The target is the MmcQ protein from Oscillospiraceae.

Target sequence: MTRDQIFAYVKEKYSTLPEYLWNSAPNYAVLRNTSNQKWYGIIMDIPENKVGLSGNEKIDVLIIKGKPDDIVHIVEMDGFAPAYHMNKKHWFAIILKHFTEQNKAVVTGLIDKSYQLSGK

Starting nanobody, numbered sequentially: EVQLQASGGGFVQPGGSLRLSCAASGSLSGFEEVGWFRQAPGKEREFVSAIDSGDSGGSYYADSVKGRFTISRDNSKNTVYLQMNSLRAEDTATYYCAPVHSDAYMPLADYWGQGTQVTVSS

Predicted structure:
Amino acid sequence: MTRDQIFAYVKEKYSTLPEYLWNSAPNYAVLRNTSNQKWYGIIMDIPENKVGLSGNEKIDVLIIKGKPDDIVHIVEMDGFAPAYHMNKKHWFAIILKHFTEQNKAVVTGLIDKSYQLSGK
Amino acid sequence: EVQLQASGGGFVQPGGSLRLSCAASGSLSGFEEVGWFRQAPGKEREFVSAIDSGDSGGSYYADSVKGRFTISRDNSKNTVYLQMNSLRAEDTATYYCAPVHSDAYMPLADYWGQGTQVTVSS
């Protein structure tokens, strides 16, 4: 999956437009719940080795909220990792290039859960 | 615009204490969540601690400082404090305060100011 596919999904379902808050990280895109201003996702372009992969090429990861009990299991699965720089108890990373059109529902389902958690 | 300014750094021996201050140039009530970050030379800036102004008032700490550092907030003085006890050589860094999303450990913007230097000498 690509960041543009994520942006299309959240725009259609949640009316979310990406926000870019940092000049030092100009491609970091914040996904905000507009009803309460809470973040429910961030797309970061970071080196592969920051998410347990080989190499130094930048890749897109989607960092979203989850329940702590779920996160301890999810981060051990292929295509997932502990959150980069963020609170690893409440956030986890999805390595977007691991997911295809055939299994994109895994990613969108997790986005929906993150949005629900931000609404509380 | 309202700015946050860090102060109170200094030179201290291992095991010593320092109290940092993060003062708002205007009302601190405009900053719901305030946090501390630090950066040693040649290293990435890292999260240290944050405090929420909500009714339940949450405090957040990086694992490396839990039990040694205490964050507090005094709205009447428009200041957030970081009490640093049991200081170690690895705490040597420039300390910055900034508005944060406390549950994410992320700053709200790139603006950091000059920071305040903490040096723990063995």

Every structure and change in binding described here is computed, not measured.

## Position 104

What happens with serine in place of the binder's Ala104? This CDR3 alanine rests against the target's Trp39 and Trp91 and shares a backbone hydrogen bond with Asn87.

Result: The variant is a poorer predicted binder than the starting design, our baseline. It has no reliable modelled placement, so the cause is unclear.

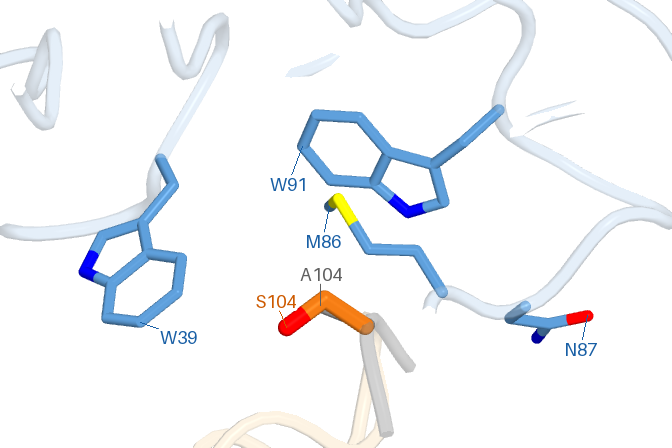
Serine in place of Ala104 near Trp39 and Trp91, with the old side chain gray, the new one orange and target residues blue. Throughout, dashed lines are the polar contacts of just the one model drawn; the text counts only contacts that most of the models share.

## Position 103

How does glutamate do in place of Asp103? This CDR3 aspartate forms a salt bridge with the target's Lys65, while its backbone hydrogen-bonds to Asn87 and Trp91.

Result: Predicted binding is weaker, and the pose is uncertain. The charge is unchanged, so the extra length may be the problem.

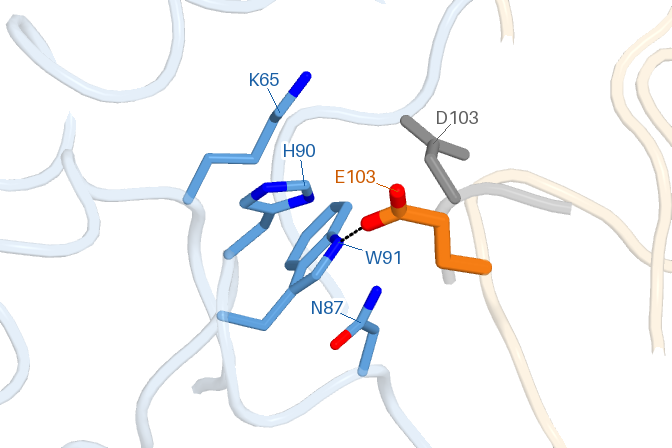
Glutamate in place of Asp103, with the target's Lys65, Asn87 and Trp91.

## Position 102

What about aspartate in place of Ser102, a CDR3 residue with no lasting target contact?

Result: Predicted affinity falls sharply. No dependable pose emerges to explain it, though bringing a charge beside Asp103 could disturb the loop.

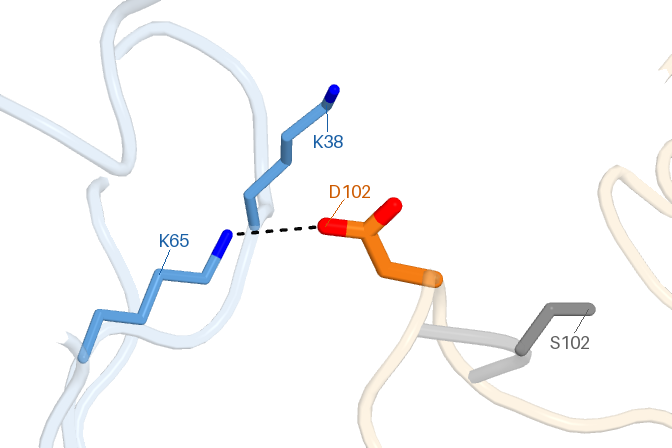
Aspartate in place of Ser102, near the target's Lys38 and Lys65.

## Positions 58, 103, 106 and 110

What follows from aspartate in place of Gly58, leucine in place of Met106, and glycine in place of both Asp103 and Asp110? Gly58, in CDR2, has no regular partner. In CDR3, Asp103 pairs with the target's Lys65, Met106 lies against Trp22, Trp39, Met44 and Met86, and Asp110 touches Trp22 and hydrogen-bonds to Asn23 and Ser24.

Result: This variant is predicted to bind more tightly and becomes the baseline. The pose shifts. Asp58 forms a salt bridge with the target's Lys89, and Leu106 meets Trp22, Tyr28, Trp39, Met44 and His85. Gly103 gives up the Lys65 bridge but has a backbone bond to Asn87, while Gly110 loses contact.

Elsewhere, the binder's Ser102 gains the target's Trp39 and Tyr60 gains Asn87, while Ala104 lets go of Asn87 and Trp91. The new charge pair and rearranged packing may help, but no mutation can be credited individually.

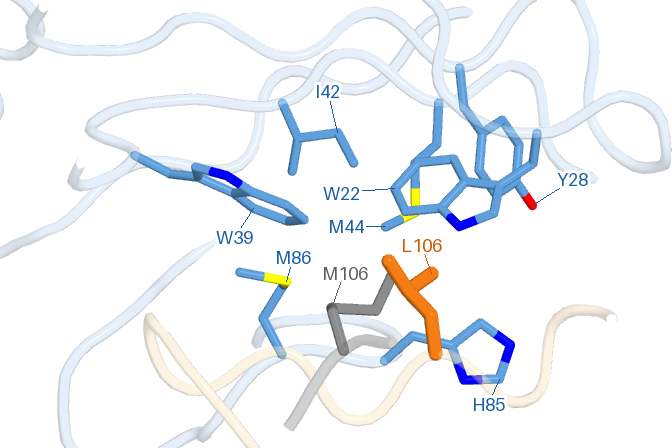
Leucine in place of Met106, among the target's Trp22, Tyr28, Trp39, Met44 and His85.

## Position 105

How does tryptophan fare in place of Tyr105? This CDR3 tyrosine leans on the target's Asn87, hydrogen-bonds to it, and makes a backbone bond with His85.

Result: Predicted binding is much weaker. Tryptophan keeps the backbone bond and the packing but loses the hydrogen bond to Asn87, suggesting that tyrosine's hydroxyl or smaller ring matters.

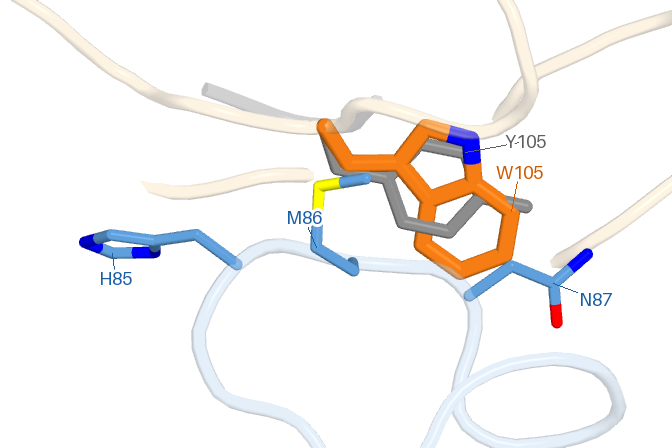
Tryptophan in place of Tyr105, beside the target's His85, Met86 and Asn87.

## Leucine at 104

What does leucine do in place of Ala104, which now sits against the target's Trp39 and Met86?

Result: Predicted affinity falls. Leucine keeps both contacts and reaches the target's Trp22, but its neighbors pay: His101 loses its packing against Trp39, Ser102 its bond to that residue's backbone, and Leu106 its contact with Trp22. The added bulk probably crowds the loop.

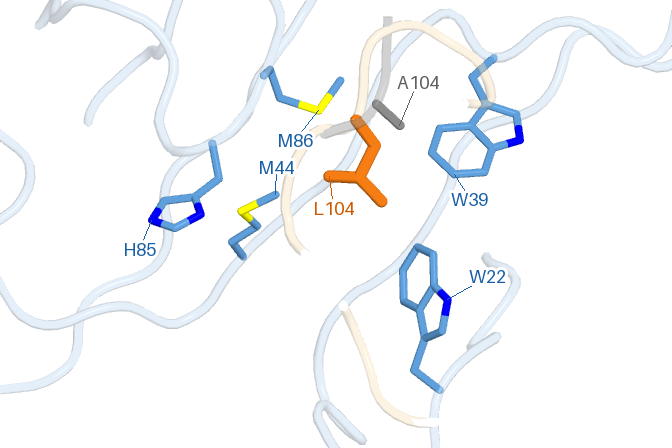
Leucine in place of Ala104, with the target's Trp22, Trp39 and Met86.

## Serine at 104

How does serine in place of Ala104 behave on the current baseline, where alanine touches the target's Trp39 and Met86?

Result: This time the variant is a better predicted binder, and it becomes the baseline. Serine touches the same residues, so contacts don't explain the gain. The shifted pose may accommodate a small polar group better than the original did.

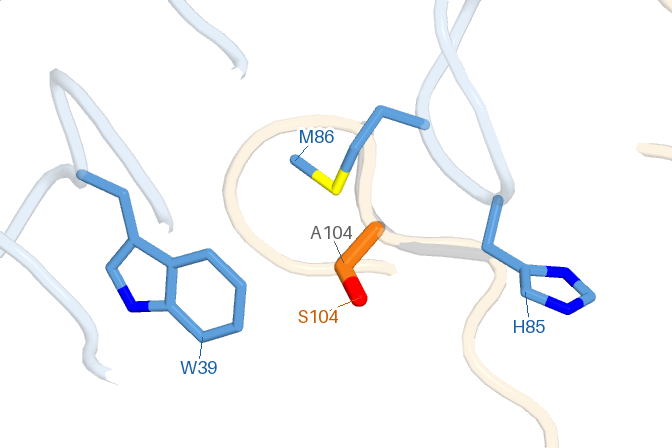
Serine in place of Ala104, beside the target's Trp39, His85 and Met86.

## Positions 58, 101, 102 and 108

What comes of glycine in place of Asp58, tyrosine in place of His101, aspartate in place of Ser102 and valine in place of Leu108? Asp58 pairs with the target's Lys89. In CDR3, His101 and Ser102 both lie against Trp39 and hydrogen-bond nearby, and Leu108 touches Trp22.

Result: The variant is predicted to bind far more weakly, with no trustworthy pose. Aspartate at 102 was costly on the starting design too, but the blame here cannot be apportioned.

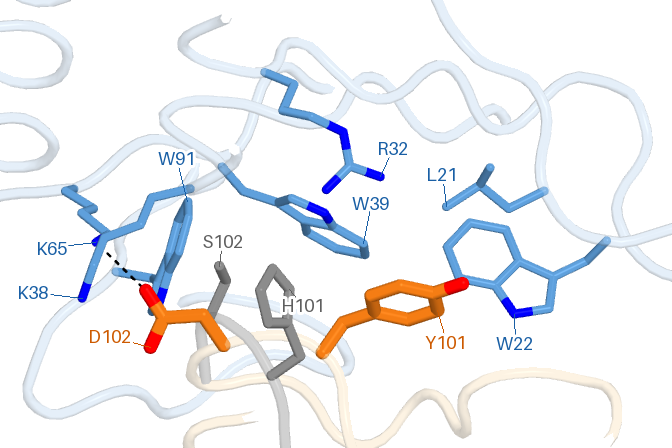
Aspartate in place of Ser102 and tyrosine in place of His101, near the target's Lys38, Trp39 and Trp91.

## Position 101

What about methionine in place of His101, which rests on the target's Trp39 and hydrogen-bonds to the backbone of Gln37?

Result: Predicted affinity drops steeply, and the placement becomes uncertain. Histidine's compact ring can both pack and hydrogen-bond, a combination methionine probably cannot reproduce.

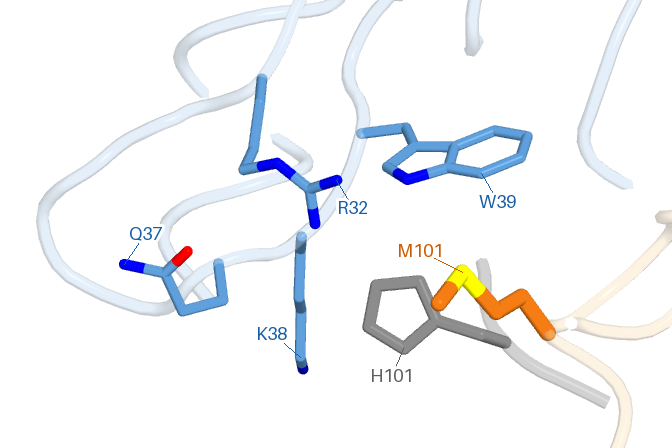
Methionine in place of His101, laid onto the earlier design's pose near the target's Gln37 and Trp39.

## Position 106

How does phenylalanine do in place of Leu106, which nestles among the target's Trp22, Tyr28 and His85?

Result: The variant is a much poorer predicted binder and lacks a reliable pose. Methionine and leucine both fit in earlier designs, so a broad, rigid ring may be the wrong shape.

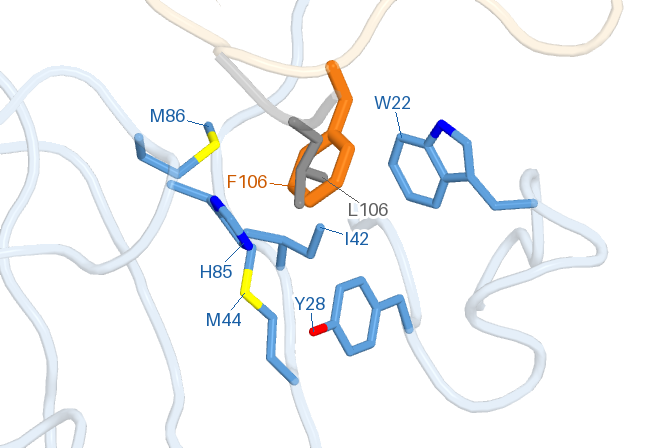
Phenylalanine in place of Leu106, among the target's Trp22, Tyr28 and His85.

## Position 52

What happens with glutamate in place of Asp52, a CDR2 residue without a consistent target contact?

Result: Predicted binding is stronger, and this becomes the baseline. Glu52 forms a salt bridge with the target's Lys89 and hydrogen-bonds to Asn87 and His90. An extra methylene apparently brings the same charge within reach of these partners.

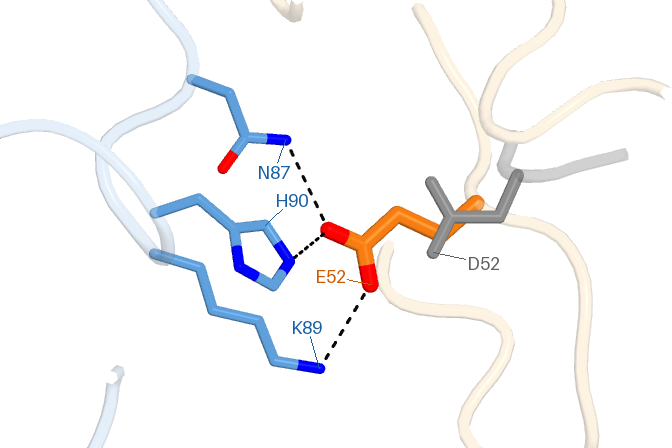
Glutamate in place of Asp52, with the target's Asn87, Lys89 and His90.

## Positions 58, 101, 107 and 108

What follows from glycine in place of Asp58, tyrosine in place of His101, serine in place of Pro107 and proline in place of Leu108? Asp58 pairs with the target's Lys89, and His101 engages Gln37 and Trp39. Pro107's backbone hydrogen-bonds to Trp22, while Leu108 touches Trp22 and Trp39.

Result: Predicted affinity falls a long way. Gly58 and Tyr101 hold no lasting contacts, and Ser107 and Pro108 only graze the target's Trp22. The binder's Glu32 also loses its salt bridge to Lys38. Leu106 picks up Met44, but the scattered losses presumably outweigh that.

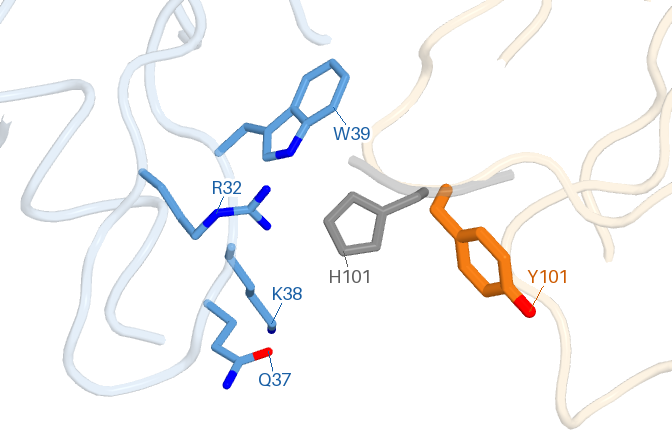
Tyrosine in place of His101, near the target's Gln37, Lys38 and Trp39.

## Position 108

What does proline in place of Leu108 do alone, given that leucine touches the target's Trp22 and Trp39?

Result: The variant is predicted to bind more weakly. Proline keeps neither contact, probably for lack of reach, although Leu106 again gains the target's Met44. The drop is smaller than before, suggesting that the accompanying mutations added to that loss.

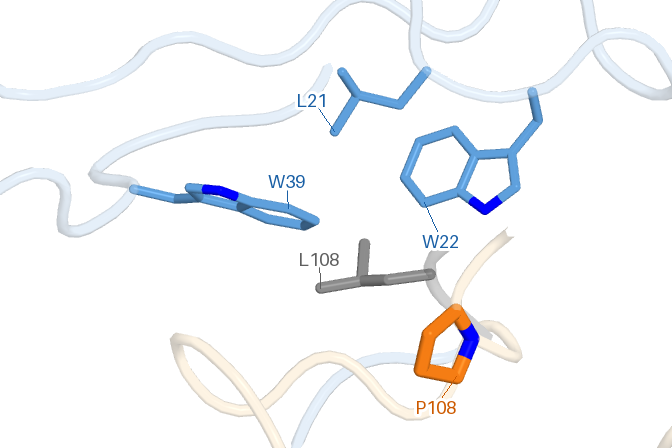
Proline in place of Leu108, near the target's Trp22 and Trp39.

## Position 109

How does aspartate fare in place of Ala109, a CDR3 residue with no regular target partner?

Result: Predicted binding is about the same, so the baseline stays. Asp109 hydrogen-bonds to the backbone of the target's Asn23 and Leu106 gains Met44, but Leu108 loses Trp39. These changes may cancel out.

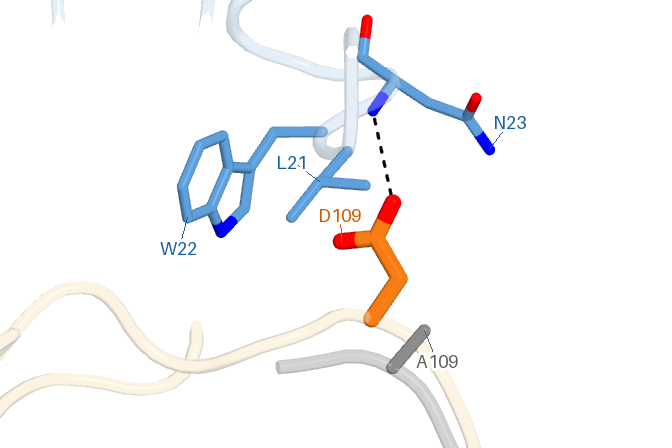
Aspartate in place of Ala109, beside the target's Trp22 and Asn23.

## Position 28

What about isoleucine in place of Leu28, a CDR1 residue that stays clear of the target?

Result: Predicted affinity is essentially unchanged, and the mutation is not kept. Isoleucine also makes no steady contact, which likely explains the indifference, though Glu52 loses its bond to the target's Asn87.

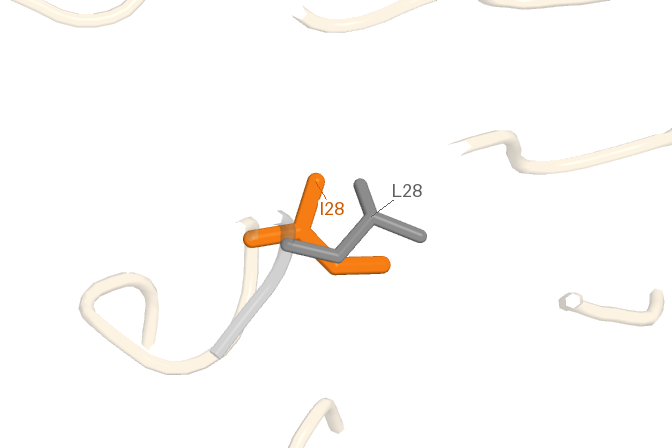
Isoleucine in place of Leu28, with no target residue close enough to draw.

## What the target wants

The best design carries Glu52, Asp58, Gly103, Ser104, Leu106 and Gly110. It is a far better predicted binder than the start, with a confidently modelled interface.

Final sequence: EVQLQASGGGFVQPGGSLRLSCAASGSLSGFEEVGWFRQAPGKEREFVSAIESGDSGDSYYADSVKGRFTISRDNSKNTVYLQMNSLRAEDTATYYCAPVHSGSYLPLAGYWGQGTQVTVSS

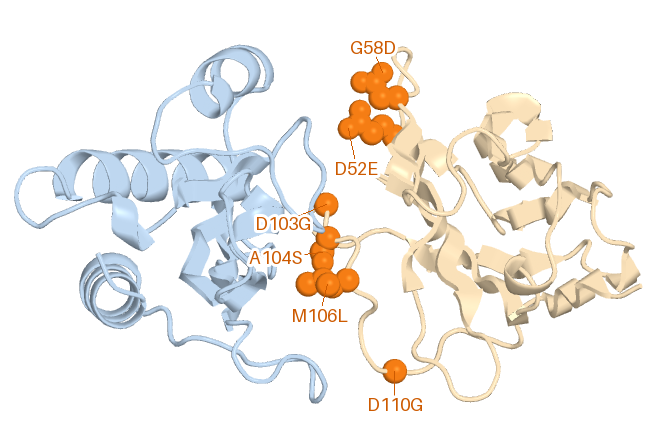
The final complex, with the target pale blue, the binder pale orange and changed side chains as orange spheres.

The predictions favor a closely fitted CDR3 against the target's Trp22, Trp39 and His85 to Asn87. That means histidine at binder position 101 and serine at 102 beside Trp39, a small residue at 104 (serine in this pose), and tyrosine at 105 against Asn87. Leucines suit 106 and 108, flanking Pro107's backbone bond to Trp22. In CDR2, the predictions favor acidic residues facing the target's Lys89, with the clearest evidence for glutamate's reach at 52. Asp58 and the glycines at 103 and 110 improved predicted binding only as part of a group.

They disfavor extra bulk at 104 to 106, aspartate at 102, methionine at 101 and proline at 108. An added contact is not enough if it displaces others, and a mutation judged in one pose deserves another look when the pose changes.